The binder covered a largely hydrophobic surface on an alpha/beta hydrolase from Rhizobium laguerreae: an exposed strand, the helices on either side and nearby loops.

Target sequence: MNDVVSAEGFADAHARIAFVGLSQGAIVALDAVASGRWRIGALVSFAGLLPPQRISSASRDTPVLLVHGGRDTTIPATASTLAAAQLGAAGFKVELDIEPGVGHTISSSGAEKALAFLKQTLA

Starting design, a 66-residue minibinder: SNLVPIVFFAPLDASELTTSYDENGERIVDVDLGGLIWRGKVEKEVIDEERDPRSIAFLLDFKDVQ

Computed backbone of the complex, before any changes:
Amino acid sequence: MNDVVSAEGFADAHARIAFVGLSQGAIVALDAVASGRWRIGALVSFAGLLPPQRISSASRDTPVLLVHGGRDTTIPATASTLAAAQLGAAGFKVELDIEPGVGHTISSSGAEKALAFLKQTLA
Amino acid sequence: SNLVPIVFFAPLDASELTTSYDENGERIVDVDLGGLIWRGKVEKEVIDEERDPRSIAFLLDFKDVQ
């Protein structure tokens, strides 16, 4: 993970980097930000969950979007609802989008919202 | 327009990721998100076949989203 981010002064570049995760990838991305290891410009989670942990306030400046299908039977949508509550209580700015007719996948609507979120956040 | 570094994290077998090479031999990724293709030049890819998901870093120009 560290070598994925530029060696050109990582702390100076992090405000422009976005993490986007899907399923198990979203779990890793959420953990990385919530633990305080990564303070980045934006985080988007598709169909993820936040593992139980103490949430670091050091990363609370990272805006978070959680997108989750309401019919997801692999990871219930309540996982994103809980993550939003936990991150919000820790001071993160969190947007939550539960898509009632969507299963364990990324919908076109969710992808459009993620694109708009990144444009707004990293512009 | 500015290029935005994206690190995409996905299961190892995620069908959303397709890589190819451009005319100059540069590695390109297409990330298919709900039918929207996010395309960019690959900066780094990490694949952990044990338990961690794959991650791929690429530079996205928002105008290149199809």
């Amino acid at each position: 993970m560290n070598d994925v981010v530029s060696a050109e002064g990582f702390a100076d570049a992090h405000a422009r980097i976005a993490f986007v995760g899907l399923s198990q990838g979203a779990i890793v991305a959420l953990d990385a930000v919530a633990s305080g290891r990564w303070r980045i410009g934006a985080l988007v989670s598709f169909a993820g969950l936040l593992p139980p942990q103490r949430i670091s306030s050091a990363s609370r400046d990272t805006p978070v979007l959680l997108v989750h299908g309401g019919r997801d039977t692999t990871i219930p949508a309540t996982a994103s609802t809980l993550a939003a509550a936990q991150l919000g209580a820790a001071g993160f700015k969190v947007e939550l989008d539960i898509e009632p007719g969507v299963g364990h996948t990324i919908s076109s609507s969710g992808a459009e919202k993620a694109l708009a979120f990144l444009k707004q956040t990293l512009a | 327009s500015n290029l935005v570094p994206i690190v995409f994290f996905a299961p190892l077998d995620a069908s959303e990721l397709t890589t190819s090479y451009d005319e100059n031999g540069e590695r390109i990724v297409d990330v298919d998100l709900g039918g929207l293709i996010w395309r960019g030049k690959v900066e780094k890819e990490v694949i952990d076949e044990e338990r961690d998901p794959r991650s791929i870093a690429f530079l996205l120009d928002f105008k290149d989203v199809q």

All structures and outcomes here came from computation, not experiment.

The binder's first strand paired with target Ala18, Val20 and Leu22 through backbone hydrogen bonds. Each candidate carried several binder mutations, made on the running best.

## Candidate 1

Against the target, the variant with Val7 to Gly, Pro11 to Ala and Val65 to Arg was predicted to perform far worse than the starting design. It could not be docked reliably. Binder Val7 had paired with the target strand and rested against its Phe19; glycine, flexible and lacking a side chain, may have undermined both roles.

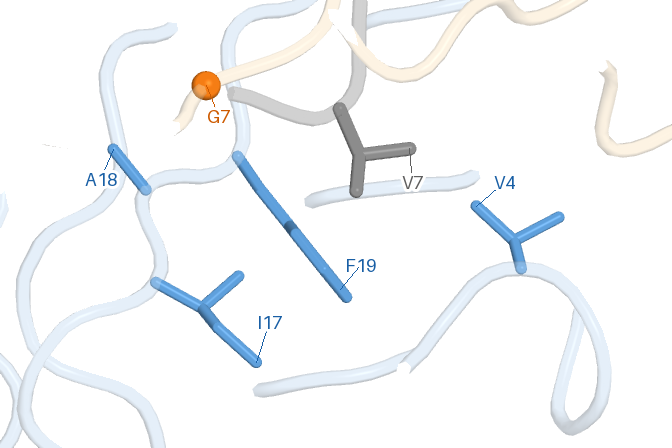
Val7 to Gly, overlaid on the earlier pose near target Ile17, Ala18 and Phe19, with the old side chain gray, the new orange and the target blue. Throughout, dashed lines are the polar contacts of just the one model drawn; the text counts only contacts that most of the models share.

## Candidate 2

The form with Pro5 to Arg, Pro11 to Met and Leu36 to Glu was predicted to grip much less tightly. The pose shifted. Binder Arg5 gained backbone bonding to target Arg16 but left Ile17, while binder Met11 traded target Leu22 and Ser23 for Gln24. Binder Glu36 lost leucine's contact with target Ala111 and Glu112, perhaps through charge repulsion.

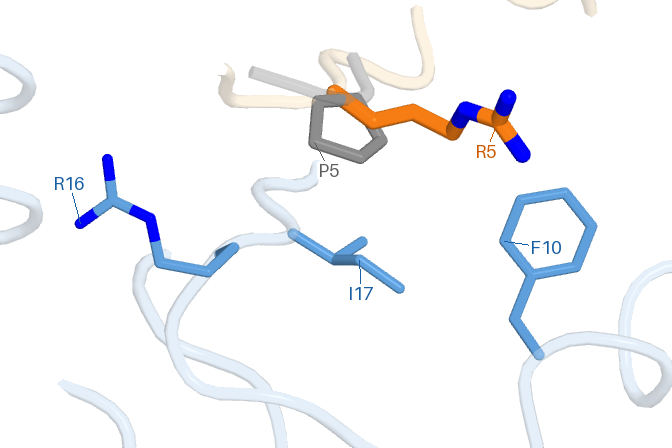
Pro5 to Arg beside target Arg16 and Ile17.

## Candidate 3

Asn2 to Asp, Ile6 to Tyr and Leu33 to Glu seemed to leave predicted affinity far lower. No dependable pose emerged. Binder Leu33 had lain against target Ile106, a hydrophobic partner probably ill-suited to a carboxylate.

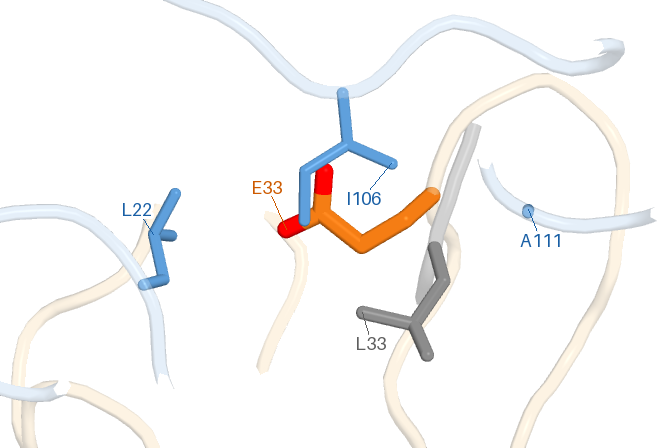
Leu33 to Glu, overlaid on the earlier pose near target Leu22, Ile106 and Ala111.

## Candidate 4

With Phe9 to Ile and Gly34 to Asn in the binder, predicted affinity roughly held, and the running best stayed. Binder Ile9 kept the strand pairing and target Phe19 and Gly25, but no longer reached Met1, Val28 or Ala29. Binder Asn34 settled against target Ser107 and Ser108, possibly compensating.

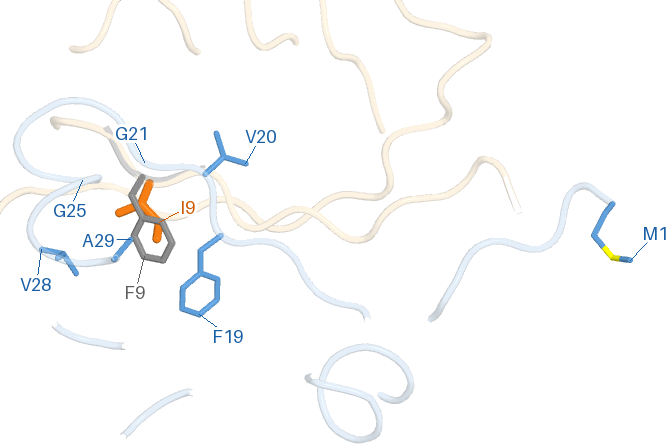
Phe9 to Ile among target Phe19, Gly25, Val28 and Ala29.

## Candidate 5

When Phe9 to Ile, Ala10 to Glu and Pro11 to Lys were applied, modelled binding went down sharply. This time binder Ile9 only grazed target Val20, whose backbone bonded to binder Glu10 instead, and binder Lys11 moved to target Gln24 and Gly25. The strand had apparently slipped out of register. Since isoleucine had been tolerated before, its new neighbours were the likelier cause.

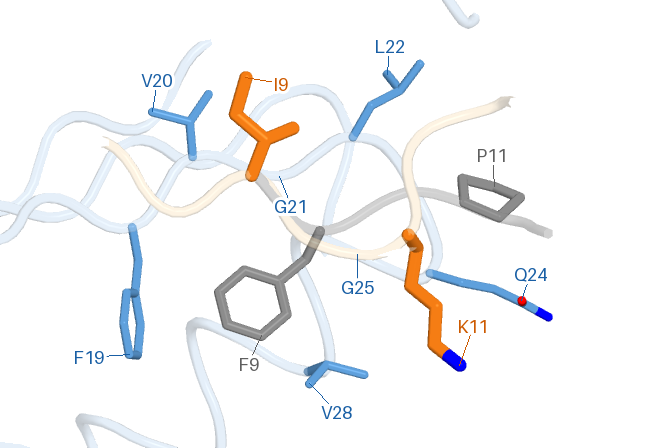
Phe9 to Ile and Pro11 to Lys near target Val20, Leu22, Gln24 and Gly25.

## Candidate 6

The variant with Ala14 to Lys, Ser20 to Glu and Pro53 to Gly was predicted to perform on par with the running best and was not kept. Binder Gly53 gave up proline's contacts with target Gln24, Gly25 and Val28, suggesting that these were dispensable or offset elsewhere. Binder Lys14 merely brushed target Leu22, and binder Glu20 stayed clear.

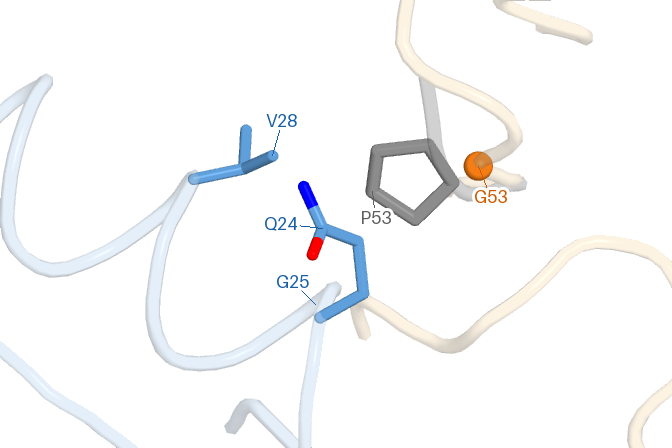
Pro53 to Gly beside target Gln24, Gly25 and Val28.

## Candidate 7

The form with Phe9 to Leu, Ser55 to Phe and Phe62 to Gly had a far weaker predicted grip. Binder Leu9 kept most of the ring's contacts, and binder Phe55 reached target Val28. The likelier cost was binder Gly62, which abandoned the nonpolar surface of target Leu115, Leu118 and Lys119.

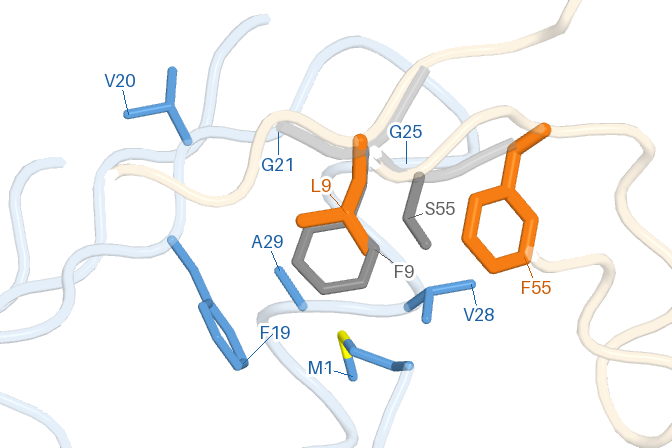
Phe9 to Leu and Ser55 to Phe near target Phe19, Gly25 and Val28.

## Candidate 8

Trp38 to Phe, Arg51 to Asn and Ala57 to Leu appeared to leave predicted affinity higher, and this became the running best. Binder Phe38 kept target Leu115 but released Ala114 and Leu118, while binder Val4 and Phe62 gained target Leu122 and Ala123, respectively. The smaller ring may have let the binder seat better. Binder positions 51 and 57 made no lasting target contact, but indirect contributions remained possible.

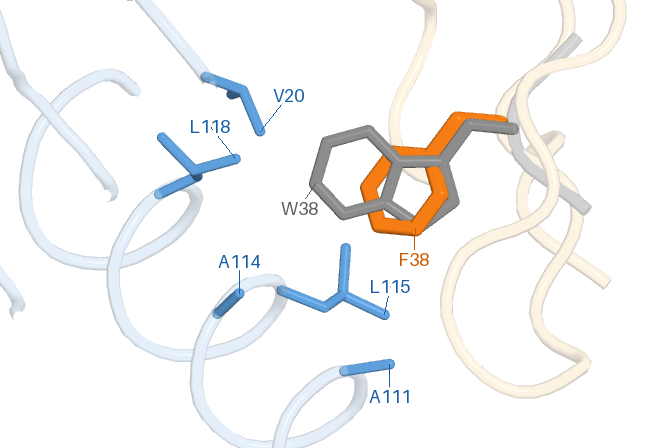
Trp38 to Phe near target Ala114, Leu115 and Leu118.

## Candidate 9

Once Val7 to Phe, Gly34 to Glu and Ser55 to Val were introduced, computed affinity fell steeply. The binder found no trustworthy placement. A ring at binder position 7 may have crowded target Phe19, and binder Glu34 may have fitted poorly where glycine had skimmed target Ile106 to Ser108.

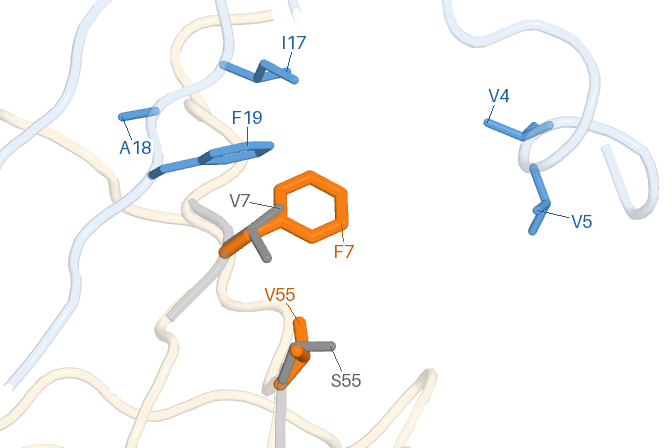
Val7 to Phe and Ser55 to Val, overlaid on the earlier pose near target Val4, Ile17 and Phe19.

## Candidate 10

With Val7 to Ile, Ala10 to Arg and Pro11 to Met applied, predicted binding dropped a long way. Binder Ile7 kept its pairing and added target Ile17. Further along, binder Arg10 reached target Met1, binder Met11 left target Ser23, and binder Phe9 lost its backbone bond to target Leu22. That end of the strand had seemingly frayed.

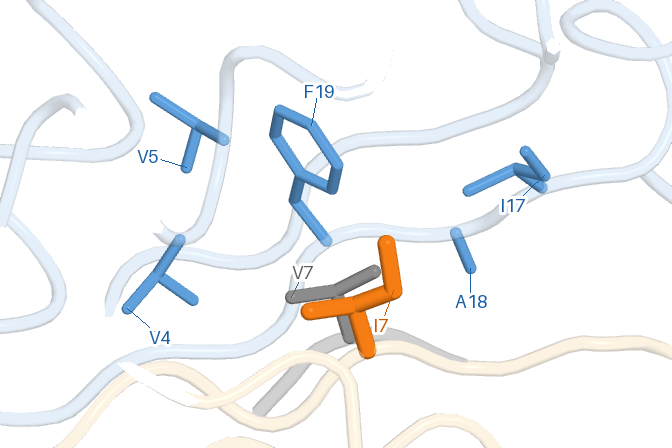
Val7 to Ile beside target Ile17, Ala18 and Phe19.

## Candidate 11

The variant with Leu36 to Glu and Phe62 to Ser was predicted to perform far worse than the running best. Binder Glu36 left target Ala111 and Glu112 and scarcely reached Leu115, while binder Ser62 lost the target altogether. Both polar replacements probably stripped hydrophobic cover from the same helix.

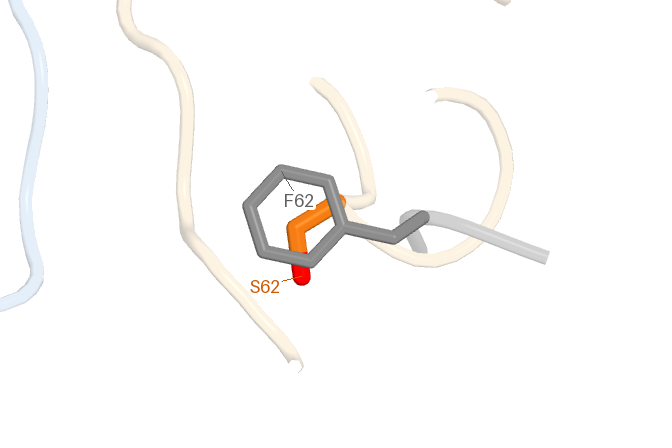
Phe62 to Ser, with the old binder overlaid on the new pose and no target residue close enough to draw.

## Candidate 12

The form with Phe8 to His and Phe9 to Glu was expected to grip far less tightly. Its position on the target was uncertain. The binder's rings had covered target Val20 on one side of the strand and Phe19, Val28 and Ala29 on the other, where burying polar groups would presumably be costly.

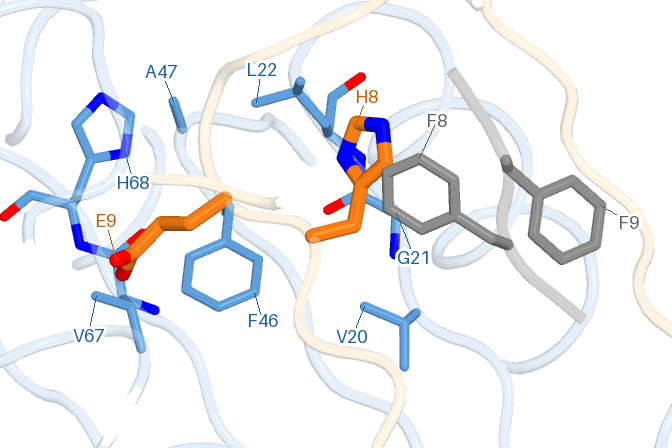
Phe8 to His and Phe9 to Glu, overlaid on the earlier pose near target Val20, Gly21 and Leu22.

## Candidate 13

Val4 to Ile, Phe9 to Trp and Pro11 to Thr seemed to leave modelled affinity much lower. Binder Ile4 kept target Leu122, and binder Trp9 stayed paired, exchanging target Ala29 for Val5. Binder Thr11 lost target Ser23. These modest changes did not fully explain the drop, though losing proline's rigidity may have mattered.

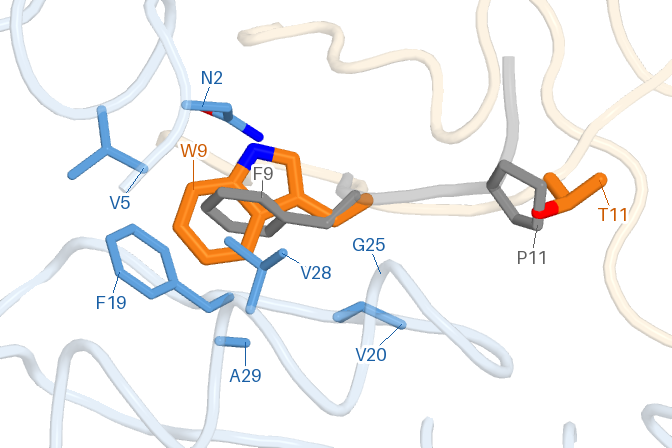
Phe9 to Trp and Pro11 to Thr near target Val5, Phe19, Gly25 and Val28.

## Candidate 14

When Pro5 to Tyr and Ala14 to Glu were put into the binder, predicted affinity rose, giving a new running best. Unlike proline, binder Tyr5 had a backbone NH to donate, and it extended the pairing to target Arg16. Arginine had also done so, but tyrosine retained target Ile17. Binder Glu14 hydrogen-bonded to target Ser23 and His104, which alanine had not reached. Either mutation could have contributed.

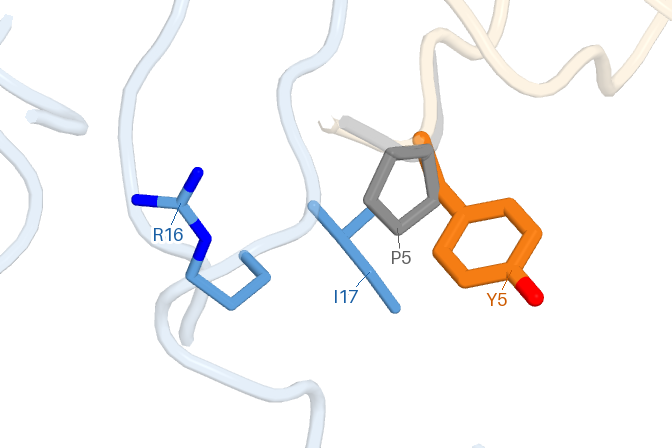
Pro5 to Tyr beside target Arg16 and Ile17.

## Candidate 15

On applying Ala10 to Val, Lys41 to Ile and Pro53 to Val, computed binding went down. Binder Val53 preserved proline's contacts, and binder Ile41 stayed off the target. Binder Val10 lost target Leu22, and binder Glu14 lost its hydrogen bonds, suggesting that the branched valine displaced the following loop.

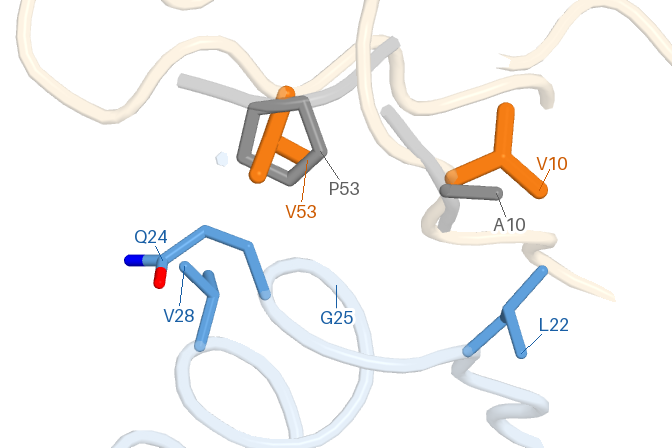
Pro53 to Val and Ala10 to Val near target Leu22, Gln24, Gly25 and Val28.

## Candidate 16

The variant with Arg54 to Trp and Leu60 to Phe was predicted to fall far short of the running best. Neither position engaged the target before or after, and only binder Ala10's contact with target Leu22 disappeared. The contacts did not explain so large a loss.

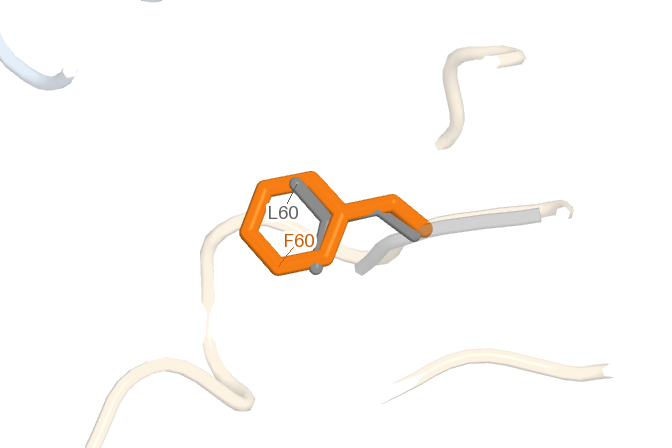
Leu60 to Phe, with no target residue close enough to draw.

## Candidate 17

The form with Glu14 to Ala and Leu36 to His was modelled as gripping much less tightly. Binder Ala14 forfeited the hydrogen bonds to target Ser23 and His104. Binder His36 kept target Leu115 but lost Ala111 and Glu112. Earlier running bests had managed with alanine, so the polar histidine probably shared the cost.

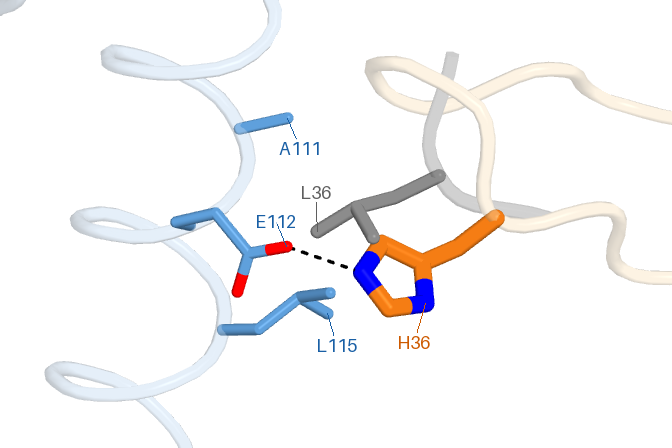
Leu36 to His beside target Ala111, Glu112 and Leu115.

## Candidate 18

Ser1 to Thr, Gly34 to Leu and Val65 to Thr appeared to leave predicted affinity far lower. No convincing complex was obtained. Binder Ser1 had bonded to target Arg16 through its backbone, and binder Val65 had touched target Leu115. Leucine may have suited the binder's loop at position 34 less well than glycine or asparagine, which adopt turn conformations more readily.

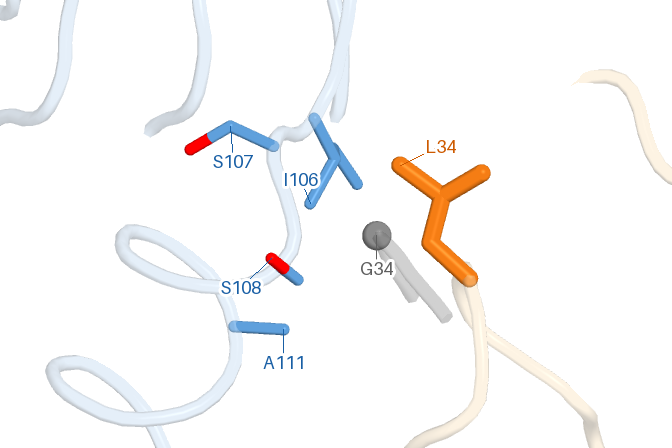
Gly34 to Leu, overlaid on the earlier pose near target Ile106, Ser107, Ser108 and Ala111.

## What the target wants

Candidate 14 was the overall best, with a confidently predicted interface. It carried Pro5 to Tyr, Ala14 to Glu, Trp38 to Phe, Arg51 to Asn and Ala57 to Leu.

Final sequence: SNLVYIVFFAPLDESELTTSYDENGERIVDVDLGGLIFRGKVEKEVIDEENDPRSILFLLDFKDVQ

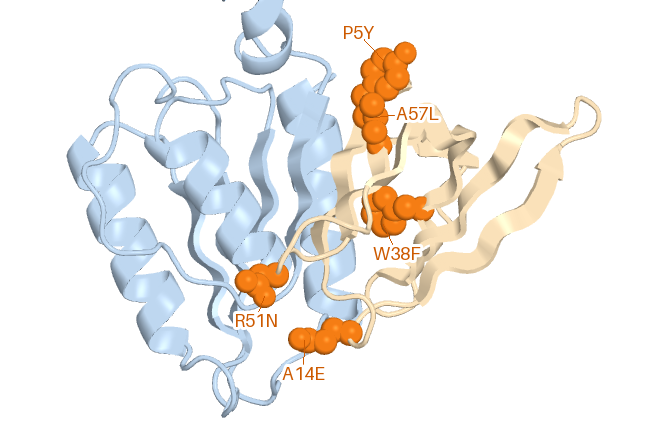
The final complex, with the target pale blue, the binder pale orange and side chains changed from the start as orange spheres.

The predictions favored a binder strand paired in register with target Arg16, Ala18, Val20 and Leu22. Along it, they preferred Tyr5 against target Ile17, a compact Val7 against Phe19, and hydrophobic residues at positions 8 and 9, where isoleucine could replace Phe9 in one setting. A small Ala10 and rigid Pro11 led into binder Glu14, a hydrogen-bond partner for target Ser23 and His104.

Beside the strand, they favored binder Leu33 against target Ile106, and binder Leu36, Phe38, Phe62 and Val65 covering the helix around target Leu115.

They argued against polar or charged residues at those hydrophobic positions, shrinking binder Phe62, enlarging Ala10, replacing Pro11, and glutamate or leucine at position 34. Because mutations always came in groups, each single-position preference remained an inference.